# Mutating a nanobody against an Acidocella thioesterase superfamily protein

Target, a thioesterase superfamily protein from Acidocella (possibly one domain of it): MQLSDFPLKSHDKIRYSDVDRQGHVNNAVFVTYLETARTDLLEQIVPGFWDSAYGIVAARLELDYRAELFWPGIVETGTALASIGRTSMVIEQAMFQEGRLVAQAKTVLVLIDAKTHKPVPVPDDLRAKLMAFVRPSA

Starting nanobody, numbered sequentially rather than by an antibody scheme: QVQLVESGGGLVQAGGSLRLSCVVSGSYGEKSAVGWYRQAPGKQRELVAAINSGGRTYYVDSVKGRFTISKDNAKKTVYLQMNSLKPEDTADYFCNLYSVLPGALEVWGQGTQVTVSS

Structure prediction before any mutation:
């Protein structure tokens, strides 16, 4: 698994405050890097999404820690859609430091109405754009 | 410069078939999707079908089982096979390319008219 396997790429700068007493990035901070990648990419896909009638909530996160992440440096995150359901999307992400795989994640996101916070179907126009980031089968 | 040229529209009787073509020229990102949209007079443009670079397809409910989207990568062409046409399929049909490069790229074609007579 390599960063180049992902259709969407982003990065984040590792902060000195992200490091725990053991000298590597605290595992809880990995979630923040994953969220930054997803939110940045959604803004690129649909400019102005965060001012729209829609919102996104995470319903589930599965996170595998593969190696330690170190300061100073950056983390690079690859993001892909695994599937697009009626109201939900399954996101696959992997985090790397200098080519070394440090984490893998699978996230279920649910599209909601921003006012009612109830799940809503993914609109056809949004679905068509998101398809560009769905991985090929196999 | 990326350009999209639609063709294959025309007049057809209800129950008939047409195949639309969208030729995509120029360079764009490997991760992309092509959609066919339609716009009937006085209505908003709506998605009909889409296909991504990996061959995954999507159809709106009103065309499922009647329309088939496909592509020929060698010819850089996306097809919409429209079978069992109905008068309500009458519209201008447009292809749309959405591609990821540094920043999103979206390009529309000029459209091709489909008229289905009863």
């Amino acid at each position: 698994m390599q960063l180049s396997d992902f259709p969407l790429k982003s990065h984040d700068k590792i902060r000195y405050s992200d490091v725990d007493r053991q000298g590597h990035v605290n595992n809880a901070v990995f979630v923040t890097y994953l969220e930054t990648a997803r939110t940045d990419l959604l803004e690129q896909i649909v400019p102005g999404f965060w001012d729209s009638a829609y919102g996104i909530v995470a319903a589930r996160l599965e996170l595998d820690y593969r190696a330690e992440l170190f300061w100073p440096g950056i983390v690079e995150t690859g993001t892909a859609l695994a599937s697009i359901g009626r109201t939900s999307m399954v996101i696959e992400q992997a985090m790397f430091q200098e080519g070394r795989l440090v984490a893998q994640a699978k996230t279920v996101l649910v599209l909601i109405d921003a006012k009612t916070h109830k799940p809503v179907p993914v609109p056809d126009d949004l679905r068509a754009k998101l398809m560009a980031f769905v991985r090929p089968s196999a | 410069q990326v350009q999209l040229v639609e063709s294959g529209g025309g007049l057809v009787q209800a129950g008939g078939s047409l195949r639309l073509s969208c030729v995509v020229s120029g360079s764009y990102g490997e991760k992309s999707a092509v959609g066919w949209y339609r716009q009937a007079p006085g209505k908003q443009r709506e998605l009909v079908a889409a296909i991504n670079s990996g061959g995954r397809t999507y159809y709106v409910d009103s065309v499922k089982g009647r329309f088939t989207i496909s592509k020929d990568n060698a010819k850089k062409t996306v097809y919409l096979q429209m079978n069992s046409l109905k008068p309500e399929d009458t519209a201008d049909y447009f292809c749309n390319l959405y591609s990821v490069l540094p920043g999103a790229l979206e390009v529309w074609g000029q459209g091709t008219q489909v008229t289905v007579s009863s």

All structures were computed, and the effect of each mutation was inferred from those predictions rather than measured.

## Candidate 1

After S32K and N52L, binding was predicted to be far worse than that of the starting design, and no reliable pose emerged. The binder's Ser32, in CDR1, had only grazed target Ala132, but Asn52, in CDR2, had hydrogen-bonded to the backbone of target Met131 and Val134. A leucine side chain cannot make those bonds, so N52L was the likelier culprit.

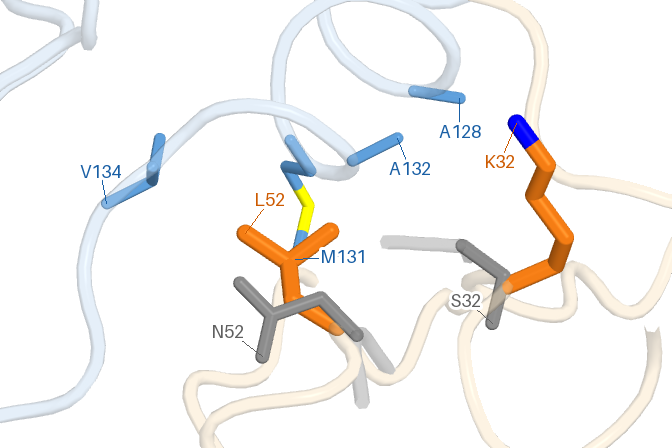
S32K and N52L near target Met131, Ala132 and Val134, with old side chains gray, new ones orange and target residues blue. Only one of the repeated predictions is pictured each time, with dashes for its possible hydrogen bonds; the text follows the consensus of the predictions, so the two can differ.

## Candidate 2

What V100Y and A104L did to predicted binding was strengthen it. In CDR3, Val100 had contacted only target Phe133, whereas tyrosine also reached Leu8, Gln44 and Ile45 and hydrogen-bonded to Gln44. The binder's Ala104 had brushed target Gln44, while leucine rested against Pro47. The larger side chains probably covered more nonpolar surface, and both were carried forward.

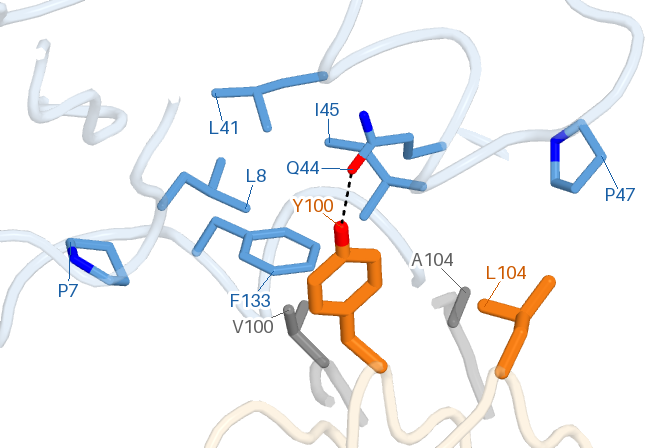
V100Y and A104L near target Leu8, Gln44, Ile45, Pro47 and Phe133.

## Candidate 3

With S32A and Y98A, the binder was expected to bind far less avidly, and its placement was uncertain. Ser32 had offered little, but Tyr98, in CDR3, had lain against target Lys129, Ala132 and Phe133 and hydrogen-bonded to the Ile45 backbone. Trimming it to a methyl group plausibly hollowed out the interface.

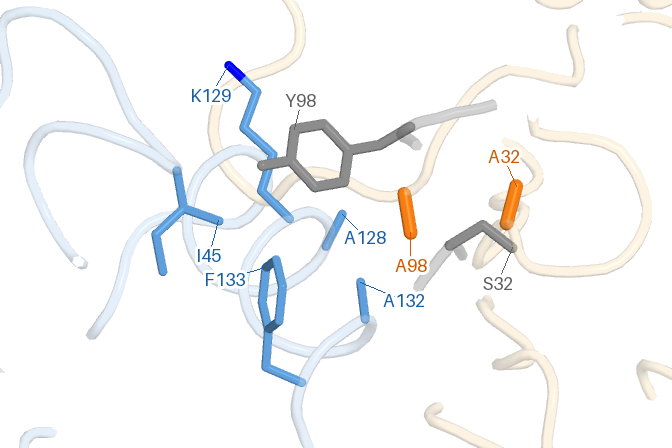
S32A and Y98A near target Ile45, Lys129, Ala132 and Phe133.

## Candidate 4

Binding after S32Y and R56I was predicted to exceed that of the best design so far, and both were kept. Tyr32 only skimmed target Ala132, as serine had. In CDR2, Ile56 gave up arginine's hydrogen bond to the target's Arg135 backbone but stayed against Val134, a natural partner for it. The binder's Ala50 and Asn52 also settled against target Met131, and its Tyr37 hydrogen-bonded to target Asp125, so the gain may have been partly indirect.

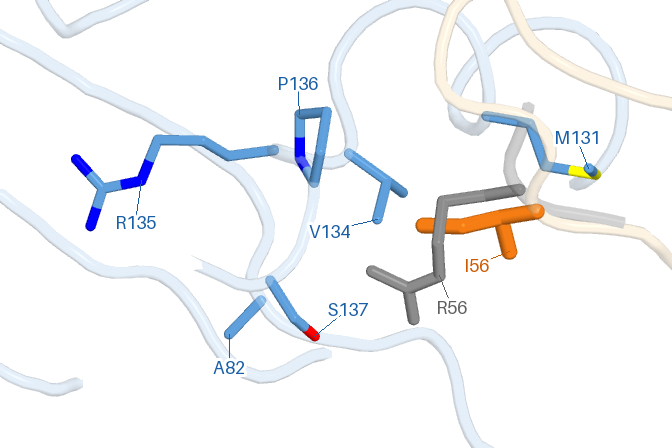
R56I near target Met131, Val134, Arg135 and Pro136.

## Candidate 5

The predicted effect of A50Y and N52L was to weaken binding sharply, leaving no dependable pose. Both CDR2 residues had touched target Met131. Tyrosine may have been too bulky for the space alanine occupied, and leucine again lacked the amide with which Asn52 held the target backbone.

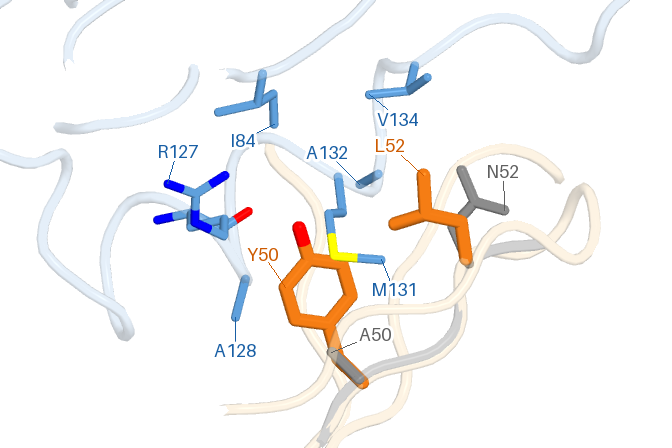
A50Y and N52L near target Arg127, Ala128, Met131 and Val134.

## Candidate 6

With T57V and Y58V, both in CDR2, the binder was predicted to hold the target much more weakly. Position 57 stayed at the fringe of target Met131. Val58 still met target Arg127 and Met131 but lacked tyrosine's hydrogen bond to Asp124, and the binder's Ala50 lost its hold on Met131. Removing the ring and its hydroxyl seemed the likelier cause.

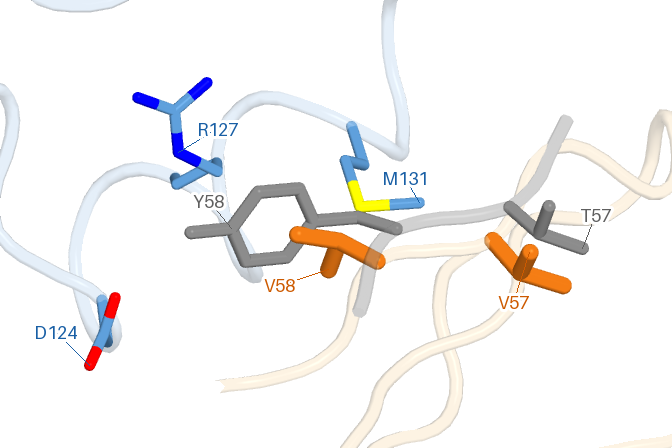
T57V and Y58V near target Asp124, Arg127 and Met131.

## Candidate 7

After Y32W and N52L, modelled binding fell far below that of the best design so far, without a trustworthy pose. The binder's Tyr32 had hardly engaged target Ala132. N52L had now fared badly with three different partners, which pointed to the loss of asparagine's backbone hydrogen bonds, although it was never tried alone.

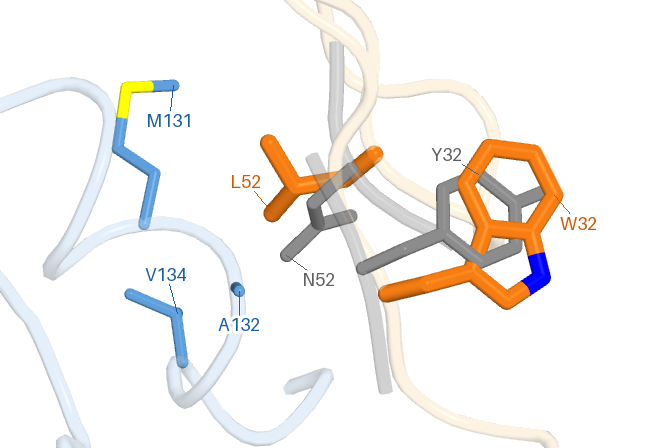
Y32W and N52L near target Met131, Ala132 and Val134.

## Candidate 8

What A33G and Y58T did to predicted binding was weaken it greatly, and the complex could not be placed reliably. Ala33, in CDR1, had fitted against target Met131 and Ala132. Glycine removed that methyl group and may have loosened the loop, while threonine probably could not span target Asp124, Arg127 and Met131 as Tyr58 had.

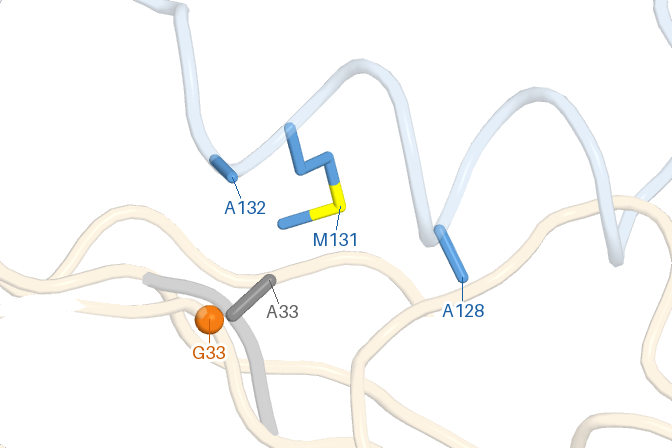
A33G near target Ala128, Met131 and Ala132.

## Candidate 9

With Y32V and L104Q, the binder was expected to bind less avidly. Position 32 remained marginal to target Ala132. The binder's Leu104 had by then been touching target Ile45 as well as Pro47, and glutamine kept only Pro47. A polar amide may have suited this greasy patch less well, and new contacts from the binder's Tyr98 to target Ile45 and Ala132 did not compensate.

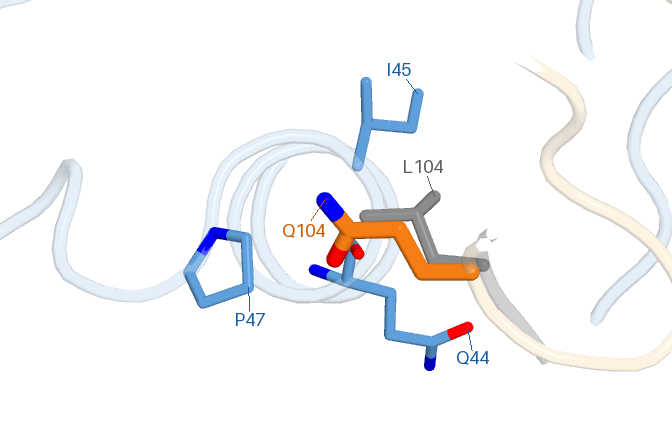
L104Q near target Gln44, Ile45 and Pro47.

## Candidate 10

Binding after A33L and T57D was predicted to be far poorer than that of the best design so far, with no convincing pose. The binder's Ala33 had sat close against the target helix at Met131 and Ala132, where leucine may not have fitted. Thr57 had scarcely reached target Met131, though a cost from the new charge could not be excluded.

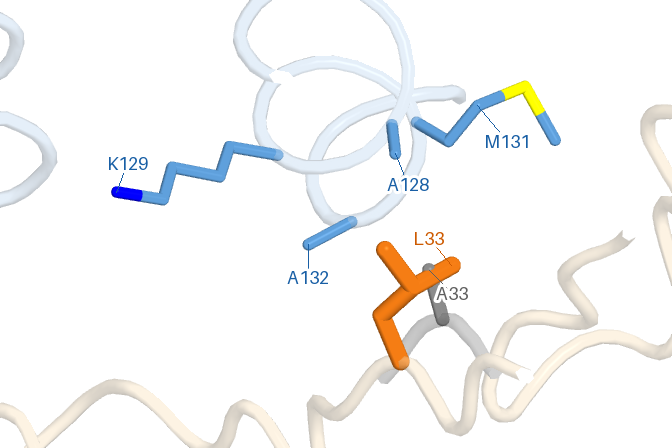
A33L near target Ala128, Lys129, Met131 and Ala132.

## Candidate 11

The computed effect of K31I and A33T was to strengthen binding. In CDR1, Lys31 had contacted only target Pro7, and isoleucine added the nonpolar Ala132 and Phe133. Thr33 traded alanine's packing on target Met131 and Ala132 for packing on Ala128 and hydrogen bonds to the backbone of Ala128 and Ala132. A compact hydroxyl-bearing residue apparently suited this spot. The binder's Tyr37 lost its bond to target Asp125, but both mutations were retained.

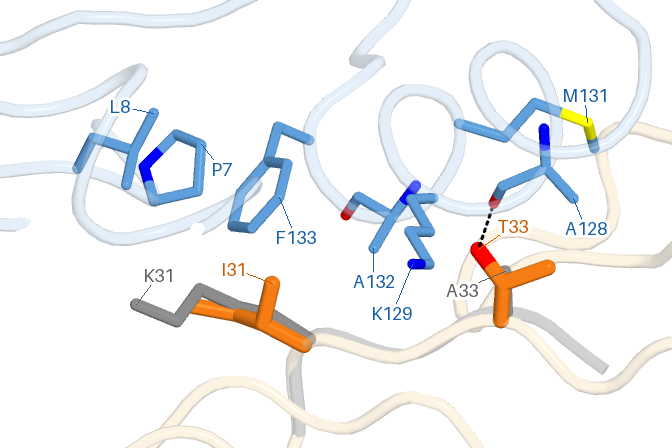
K31I and A33T near target Pro7, Ala128, Ala132 and Phe133.

## Candidate 12

With T33N and Y98E, the binder was predicted to bind far less tightly, and its pose was unresolved. Asparagine may not have reproduced Thr33's hydrogen bonds to the target helix. Replacing Tyr98 with glutamate put a charge where the ring had met target Ala132 and Phe133, probably a poor trade even with Lys129 nearby.

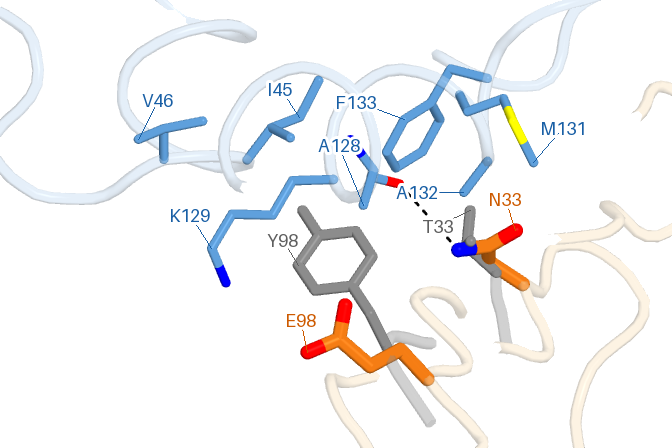
T33N and Y98E near target Ala128, Lys129, Ala132 and Phe133.

## Candidate 13

After I51M and Y58K, predicted binding was worse than that of the best design so far. CDR2 position 51 made only glancing contact with target Met131 either way. Lys58 still lay along target Arg127 and Met131, but it lost tyrosine's hydrogen bond to Asp124 and brought a positive charge close to Arg127, a likely source of repulsion.

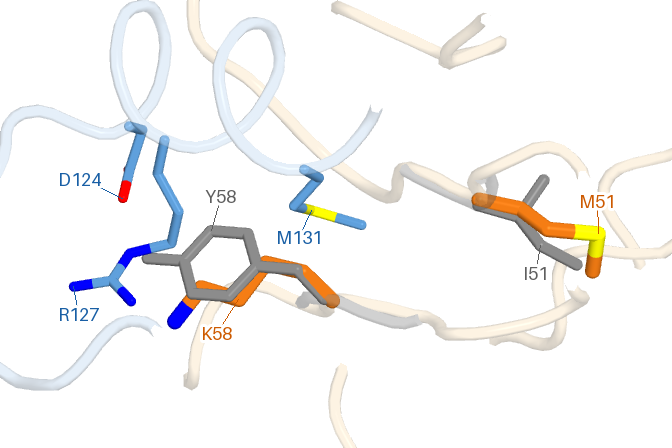
I51M and Y58K near target Asp124, Arg127 and Met131.

## Candidate 14

What G54Y and Y98I did to modelled binding was improve it, and both were carried forward. In CDR2, Gly54 had made no lasting contact, whereas tyrosine spread across the target loop at Val134, Arg135 and Pro136. Ile98 contacted target Ala128 and Lys129, giving up Ala132, Phe133 and the hydrogen bond to the Ile45 backbone, which the binder's Tyr100 took over. Position 98 therefore did not require a ring, and nonpolar bulk may have been what alanine and glutamate lacked.

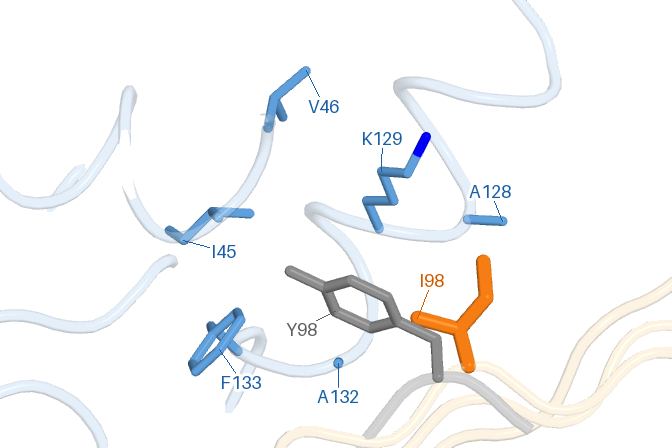
Y98I near target Ile45, Ala128, Lys129, Ala132 and Phe133.

## Candidate 15

With N52D and Y100K, the binder was expected to grip the target far more weakly, and no reliable pose was found. Aspartate resembles Asn52 in shape, but its side chain cannot donate hydrogen bonds to backbone carbonyls. Lysine replaced Tyr100's ring with a charged chain beside target Ile45, Ala132 and Phe133. Either could have explained the loss.

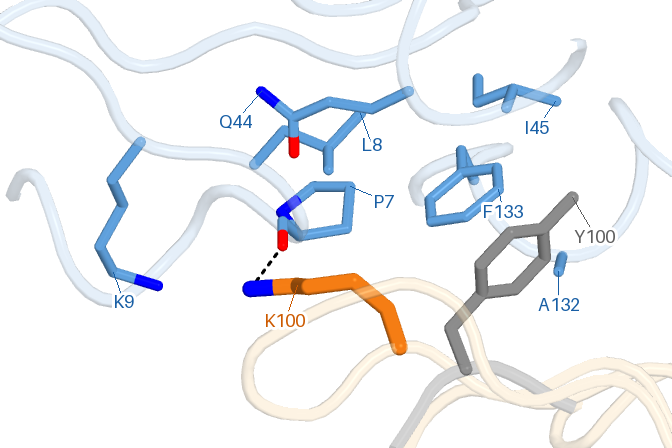
Y100K near target Ile45, Ala132 and Phe133.

## Candidate 16

Binding after N52Y and Y54W was predicted to fall far short of the best design so far, again without a settled pose. Tyrosine was probably too large to take Asn52's place against the backbone of target Met131 and Val134. That left it unclear whether tryptophan could have covered target Val134 to Pro136 as Tyr54 did.

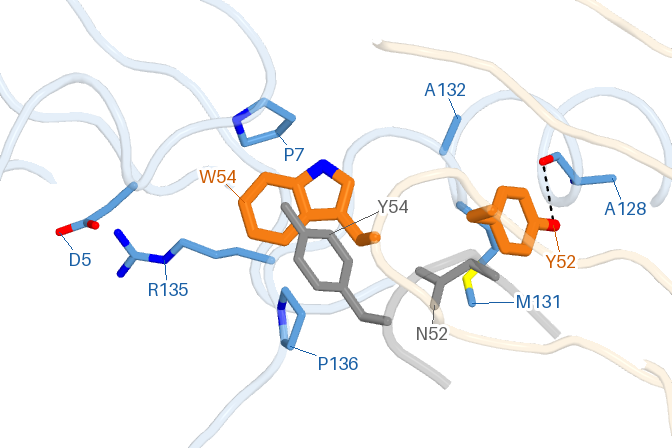
N52Y and Y54W near target Met131, Ala132, Arg135 and Pro136.

## Candidate 17

The computed effect of S53E and I56V was to leave binding about as it was. CDR2 position 53 stayed peripheral to target Ala132. Val56 kept target Pro136 but lost isoleucine's contact with Val134, and the binder's Leu104 slipped off target Lys129. This edge of the interface seemed tolerant, but neither mutation was kept.

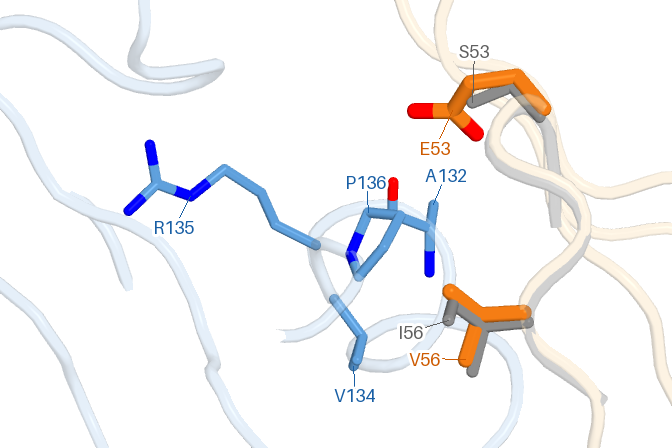
S53E and I56V near target Ala132, Val134 and Pro136.

## Candidate 18

With Y100H and L104K, the binder was predicted to bind less avidly. His100 retained target Phe133 but lost tyrosine's contact with Ala132 and both its packing and hydrogen bond at Ile45. Lys104 picked up a bond to that Ile45 backbone, yet it lost leucine's packing on target Pro47 and Lys129 and placed its charge near Lys129. Reduced nonpolar contact and repulsion probably both contributed.

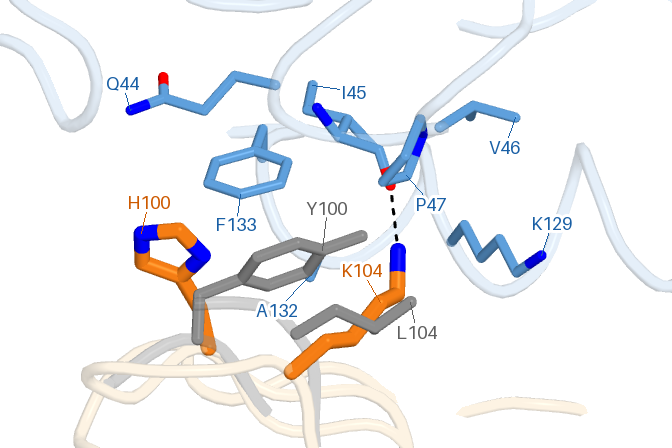
Y100H and L104K near target Ile45, Pro47, Lys129, Ala132 and Phe133.

## The best design and what the target wants

Candidate 14 was the best overall, with a confidently modelled interface and far better predicted binding than the start. It carried K31I, S32Y, A33T, G54Y, R56I, Y98I, V100Y and A104L, which arrived in pairs, so their individual contributions remained unknown.

Its sequence: QVQLVESGGGLVQAGGSLRLSCVVSGSYGEIYTVGWYRQAPGKQRELVAAINSYGITYYVDSVKGRFTISKDNAKKTVYLQMNSLKPEDTADYFCNLISYLPGLLEVWGQGTQVTVSS

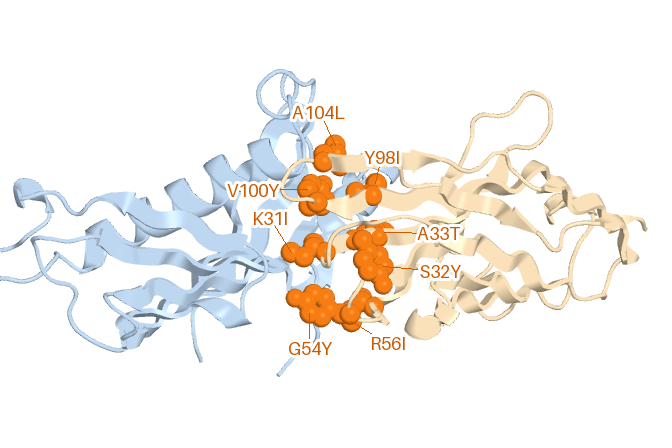
The whole final complex, with the target pale blue, the binder pale orange and side chains that differ from the start as orange spheres.

The predictions favored a binder that covered the target helix from Asp124 to Phe133 with mostly nonpolar side chains and hydrogen-bonded to exposed backbone. The polar anchors were the binder's Asn52, at target Met131 and Val134, and Thr33, at Ala128 and Ala132. Every candidate that replaced Asn52 fared far worse, and position 33 appeared to need a small side chain, though not glycine.

Around these, the favored binder residues were tyrosine at 100 for target Ile45 and Phe133, at 54 for the Val134 to Pro136 loop, and at 58 for Arg127 and Met131. Tyr58 showed no hydrogen bond to Asp124 in the best design, so its ring may have mattered more than its hydroxyl. Aliphatic side chains suited binder position 31 by target Pro7 and Phe133, 56 by Pro136, 98 by Ala128 and Lys129, and 104 by Pro47.

The predictions argued against bulk at binder positions 33, 50 and 52, against shrinking 58, and against alanine at 98. They also disfavored charges at 98 and 100, and lysine at 58 or 104, where it faced the target's Arg127 or Lys129.